# Minibinder design against an Activator of Hsp90 ATPase homologue 1/2-like domain

The target is the Activator of Hsp90 ATPase homologue 1/2-like C-terminal domain-containing protein from Candidatus Nitrosarchaeum limnium.

Target sequence: MKNELTVRKTVKISANASKVWDAITNPKVIKKYLFGTKVISTWKVGSEIIFEGNWEGKKFRDKGIIEKIEIQKLFQYTYWSIFSGMEDKKENYSLVTFELSGDDKTTKLTVSQKGFADKASQEHSDKGWRTVLQKIKVLLEE

Starting binder: NETEEELKERYKNRIYYLIREALKLPEGDPERLKKFDEVFELSKKLGASIMDLMAATFVEAQGGDPDDPEVYADVETN

Every structure and binding effect described here is a computed prediction, not a measurement.

## Helix 3 and the flanking segments

Trial 1 makes the change M51P in binder helix 3, where methionine packs against target Leu34, Gly128, Trp129 and Val132. Predicted affinity decreases. Proline only grazes target Phe35, Asp62 and Tyr79, and new contacts elsewhere do not compensate. Its short ring probably cannot reach into this largely nonpolar site.

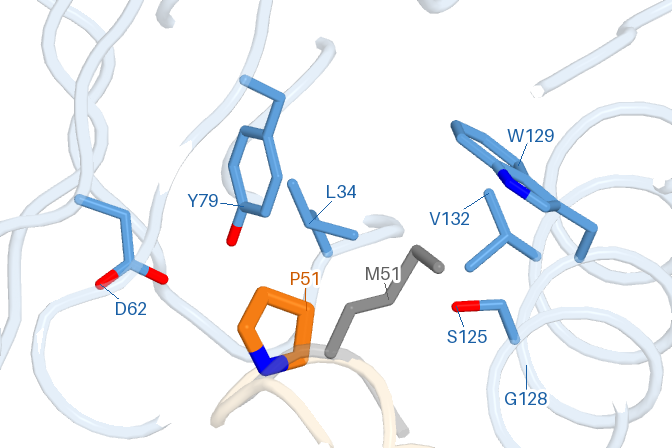
M51P near target Leu34, Gly128, Trp129 and Val132, with the old side chain gray, the new one orange and target residues blue. Each close-up shows one of several predicted models, with close polar atoms joined by dashes; the text follows the consensus of the predictions, so the two can differ.

Trial 2 pairs K44S in helix 2 with T77Y in the C-terminal tail. The lysine brushes target Phe83 and Ser84, and the threonine hydrogen-bonds to target Lys9. Predicted binding holds level. Ser44 remains peripheral and Tyr77 finds no stable partner, suggesting that the threonine's bond is dispensable.

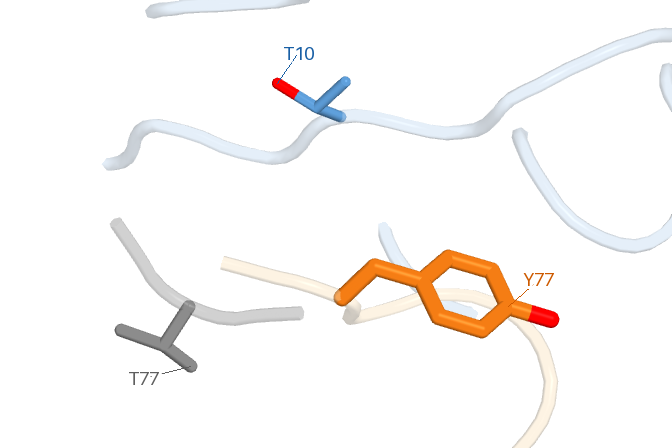
T77Y near target Thr10, with the old binder overlaid on the new pose.

Trial 3 combines A55G, where alanine rests on target Phe35 and Thr131, with D74N, where the tail's aspartate lies against target Lys137. The result is a predicted loss. Gly55 hardly reaches its neighbours, while Asn74 keeps its contact without the complementary charge. Lost packing, a more flexible helix or weaker electrostatics could each be responsible.

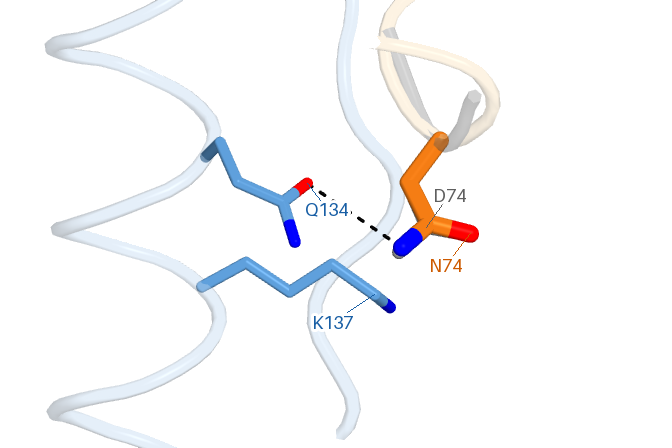
D74N beside target Gln134 and Lys137.

In trial 4, D52E lengthens a helix 3 side chain that packs on target His124. The design ranks about the same. Glutamate retains both contact and charge, so the extra methylene appears to matter little.

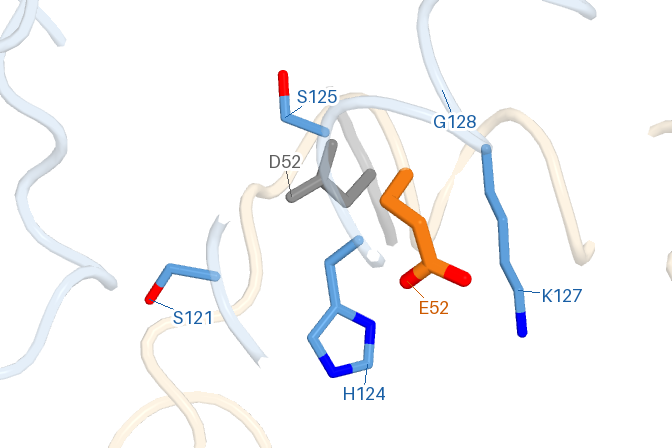
D52E near target His124 and Ser125.

## The surface around target Trp55

Trial 5 brings R32G and F36L to helix 2. The arginine forms a salt bridge with target Glu56, and the phenylalanine covers target Trp55 and Glu56. The pair is predicted to impair binding. No reliable bound arrangement emerges, perhaps because the helix gives up a charge pair and aromatic packing together.

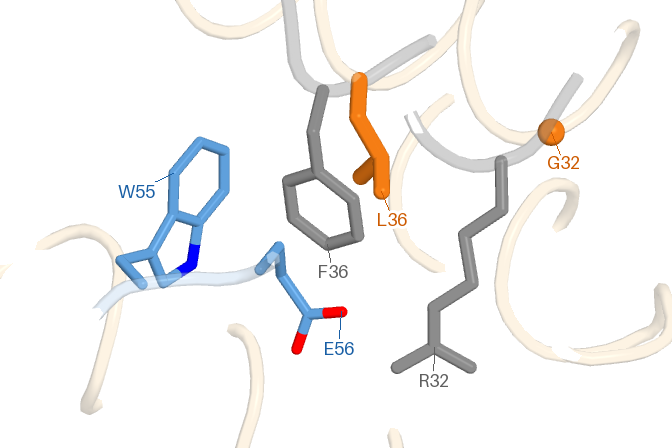
R32G and F36L beside target Trp55 and Glu56.

Trial 6 tests E5D, at a helix 1 position with no lasting target contact, and I50V, where helix 3 meets target Trp55, Phe60 and Phe83. Predicted affinity is essentially unchanged. Asp5 stays uninvolved. Val50 leaves Trp55 but keeps both phenylalanines and gains a backbone hydrogen bond to target Ser81, which may offset the lost packing.

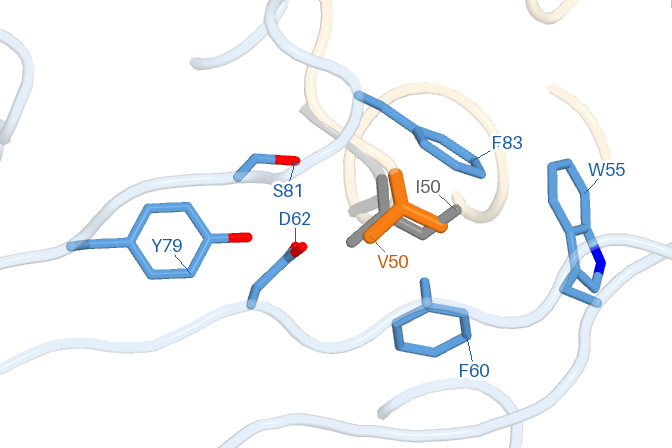
I50V among target Trp55, Phe60, Ser81 and Phe83.

Trial 7, L53Y, replaces a helix 3 leucine that leans on target Trp55. This design ranks worse. Tyrosine still touches Trp55 and adds packing and a hydrogen bond to target His124, so the contacts do not explain the result. The larger ring may be awkward to accommodate.

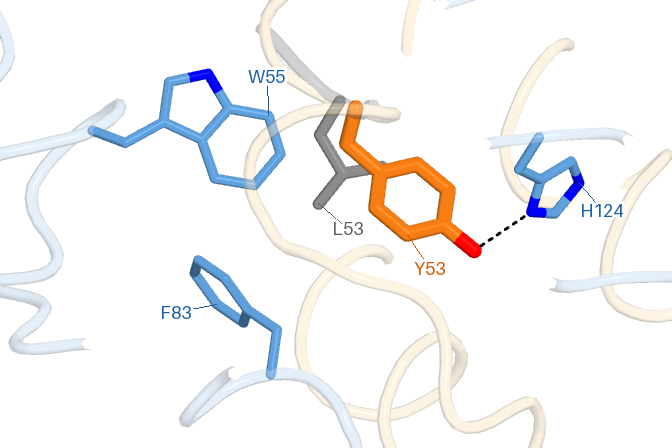
L53Y with target Trp55, Phe83 and His124.

## The loops and the aromatic face

Trial 8 joins L25Y, in a loop with no steady hold on the target, to E76D, whose original residue makes a backbone-to-backbone hydrogen bond with target Thr10. Predicted affinity increases, and this design becomes the current lead. Tyr25 has no persistent partner, and Asp76 only skims target Lys9 and Thr10. The contacts offer no explanation, and neither change can be credited separately.

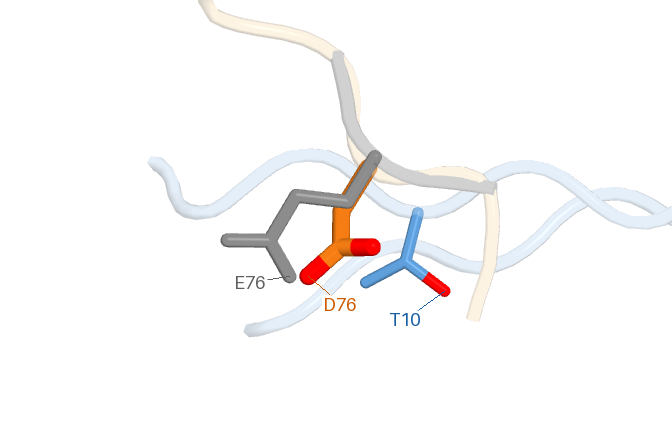
E76D beside target Thr10.

Trial 9 applies M54V and A55S to helix 3. The methionine sits against target Phe35, Trp55 and Phe60, and the alanine against target Phe35, Gly128 and Thr131. A large predicted loss follows. The complex has no dependable pose. Valine is probably too short to span the aromatic rings, and serine puts a hydroxyl into close packing; both also favor helices less.

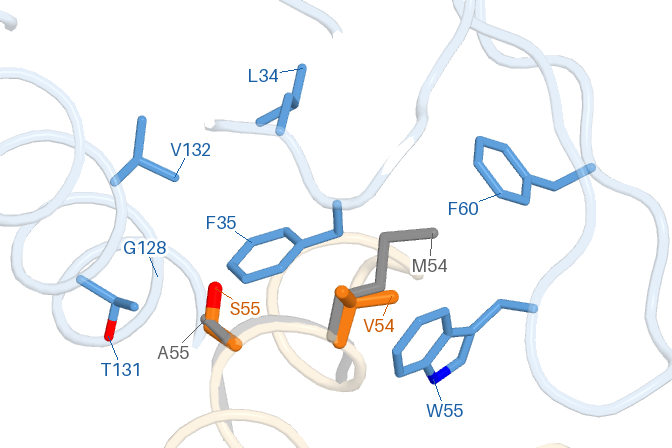
M54V and A55S facing target Phe35, Trp55, Phe60 and Thr131.

Trial 10 makes L53D and M54S, replacing the leucine on target Trp55 and the same methionine. The design ranks far worse than the current lead. Again, no convincing placement is found. Small polar side chains presumably suit this aromatic surface poorly. Both trials altering Met54 point to its importance, though neither isolates it.

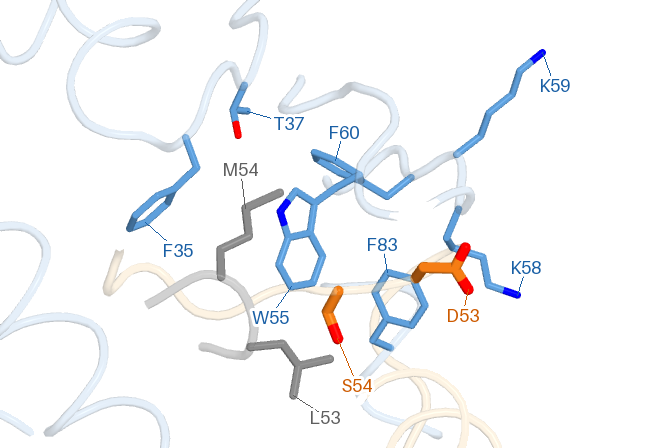
L53D and M54S near target Phe35, Trp55 and Phe60, with the variant overlaid on the earlier pose.

Trial 11 couples K8V, at a helix 1 lysine salt-bridged to target Asp118, with F36Y, at the ring covering target Trp55 and Glu56. Together they are predicted to impair binding. Val8 merely brushes target Ala120. Tyr36 keeps the same partners, while binder Phe40 trades target Phe83 for Glu56. The missing salt bridge is a plausible cause, but so is that shift.

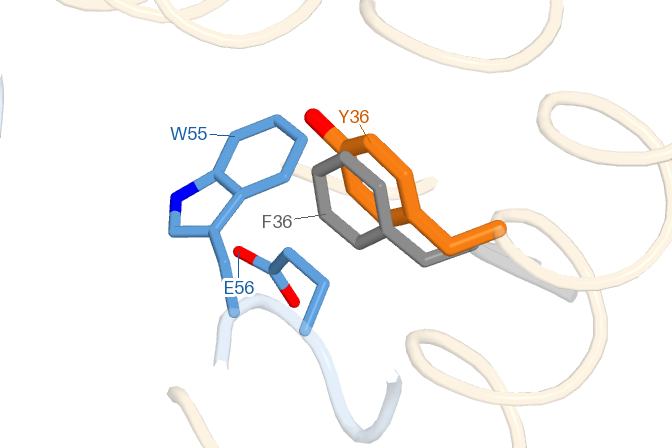
F36Y against target Trp55 and Glu56.

## The turn into helix 3

Trial 12 introduces G47H and A48M. Glycine makes only glancing contact with target Ser84 and Ser121, and alanine packs on target His124. The outcome is a predicted gain, and both changes enter the current lead. His47 hydrogen-bonds to the backbone of target Ser84 and packs on target Ala117, while Met48 stays on His124. The larger side chains likely fill unused space, though their individual shares are unknown.

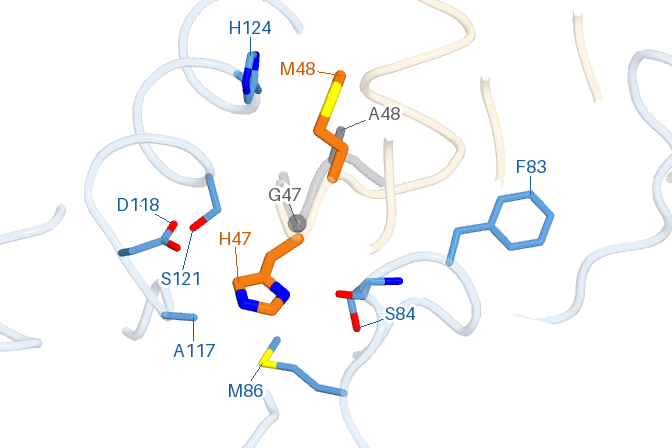
G47H and A48M near target Ser84, Ala117 and His124.

Trial 13 tries M51R; in the current lead, this methionine touches target Leu34 and Thr37. Predicted affinity stays about level. Arginine packs on target Leu34, Tyr79 and Trp129, and binder His47 picks up target Met86. Given the proline result, this site seems to need a long, flexible side chain and to tolerate a charged tip.

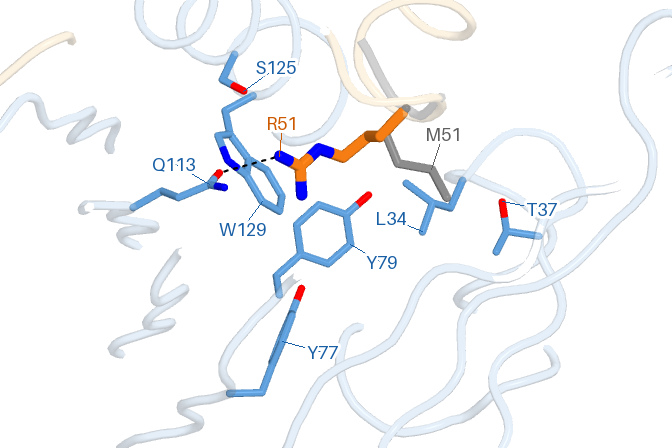
M51R among target Leu34, Thr37, Tyr79 and Trp129.

## The tail and the interface rim

Trial 14 combines V59L, at a helix 3 residue just reaching target Thr131, with Y72F, at a tail residue lying on target Arg130 and Thr131. The ranking is effectively unchanged. Leu59 remains marginal and Phe72 keeps both partners, while contacts elsewhere come and go. The tyrosine's hydroxyl appears unnecessary.

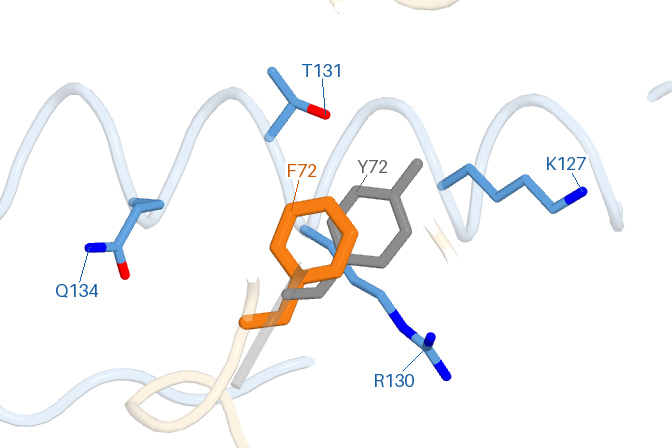
Y72F beside target Arg130 and Thr131.

Trial 15 repeats Y72F alongside D67I, where the loop aspartate forms a salt bridge with target Lys127. There is no clear predicted gain or loss. Ile67 packs on target Arg130 and Gln134, and Phe72 now meets target Val11, Arg130 and Leu133. The tail seems able to rearrange, exchanging a charge pair for nonpolar contact.

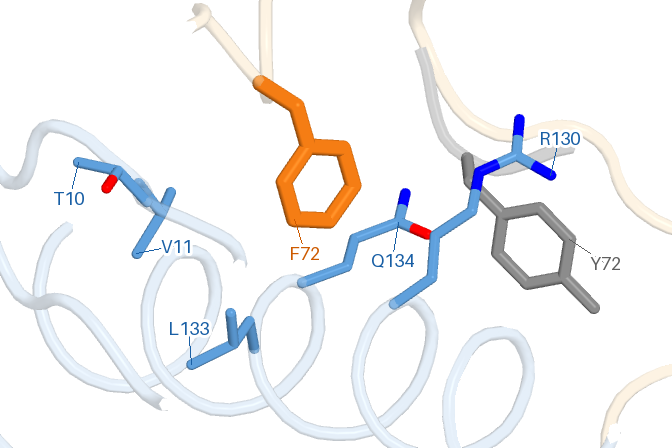
Y72F near target Val11, Arg130 and Leu133, with the old binder overlaid on the new pose.

Trial 16 tests H47Y and D67L, replacing the histidine on target Ser84 and Ala117 and the aspartate paired with target Lys127. It ranks alongside the current lead. Tyr47 loses the hydrogen bond but packs on target Met86, Ala117 and Asp118, and Leu67 rests on target Arg130. Packing may substitute for the polar interactions at both sites.

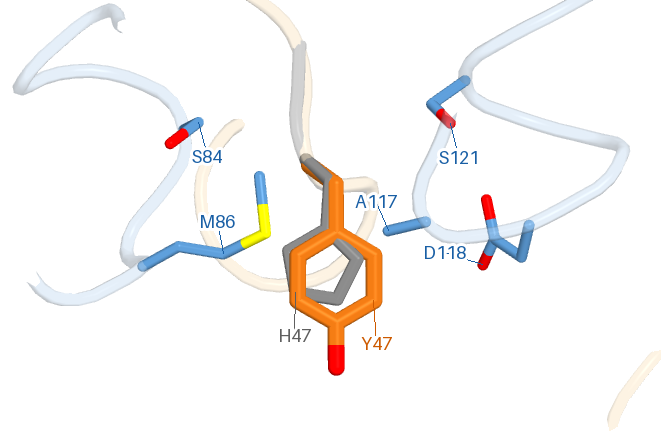
H47Y near target Ser84, Met86, Ala117 and Asp118.

## The start of helix 3

Trial 17, I50A, trims the isoleucine that meets target Trp55, Phe60 and Phe83. It is predicted to improve binding and becomes the current lead. Alanine retains both phenylalanines and forms a backbone hydrogen bond to target Ser81. In helix 2, Asp37 gains a salt bridge with target Lys58 and Val39 reaches target Trp55, although a few other contacts lapse. Valine made the same backbone bond without a predicted gain, so the benefit more likely comes from alanine's smaller size letting the helices settle differently.

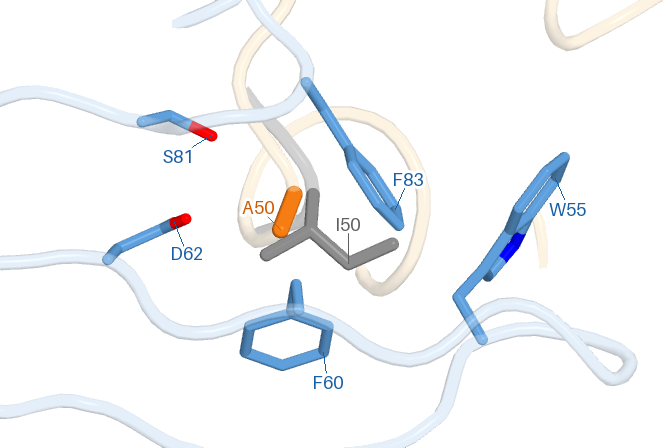
I50A among target Trp55, Phe60, Ser81 and Phe83.

## What the target wants

The best design carries L25Y, G47H, A48M, I50A and E76D, and shows a large predicted gain over the start. Its interface is modelled with confidence, and includes the restored backbone bond between binder Asp76 and target Thr10.

Final binder: NETEEELKERYKNRIYYLIREALKYPEGDPERLKKFDEVFELSKKLHMSAMDLMAATFVEAQGGDPDDPEVYADVDTN

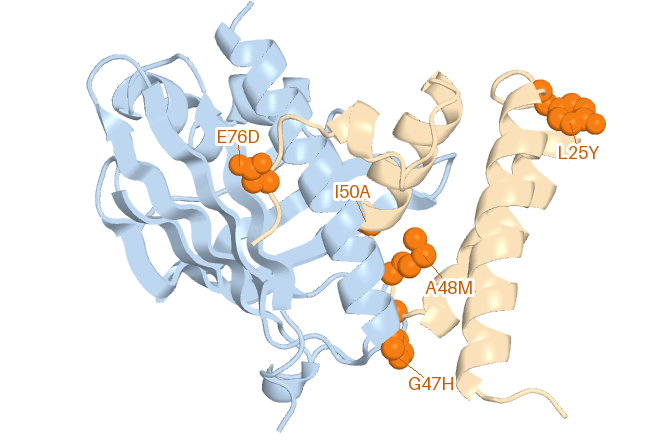
The final complex, with the target pale blue, the binder pale orange and changed side chains as orange spheres.

The predictions favor nonpolar coverage of target Phe35, Trp55, Phe60 and Phe83. Binder Leu53, Met54 and Ala55 appear central, supported by Phe36, Phe40 and the untested Phe58. Position 50 does best with a small side chain and position 51 with a long one, while the turn favors a ring at 47 together with methionine at 48.

At the rim, the predictions support keeping binder Lys8 opposite target Asp118 and Arg32 opposite target Glu56, though each was changed only in a pair. The tail's backbone bonds to target Arg8 and Thr10 are present in both the starting and final designs, and binder positions 67, 72 and 77 accept the substitutions tried.

The predictions argue against proline at 51, tyrosine at 53, and small or polar replacements across 53 to 55. Additional contacts alone do not ensure a predicted gain.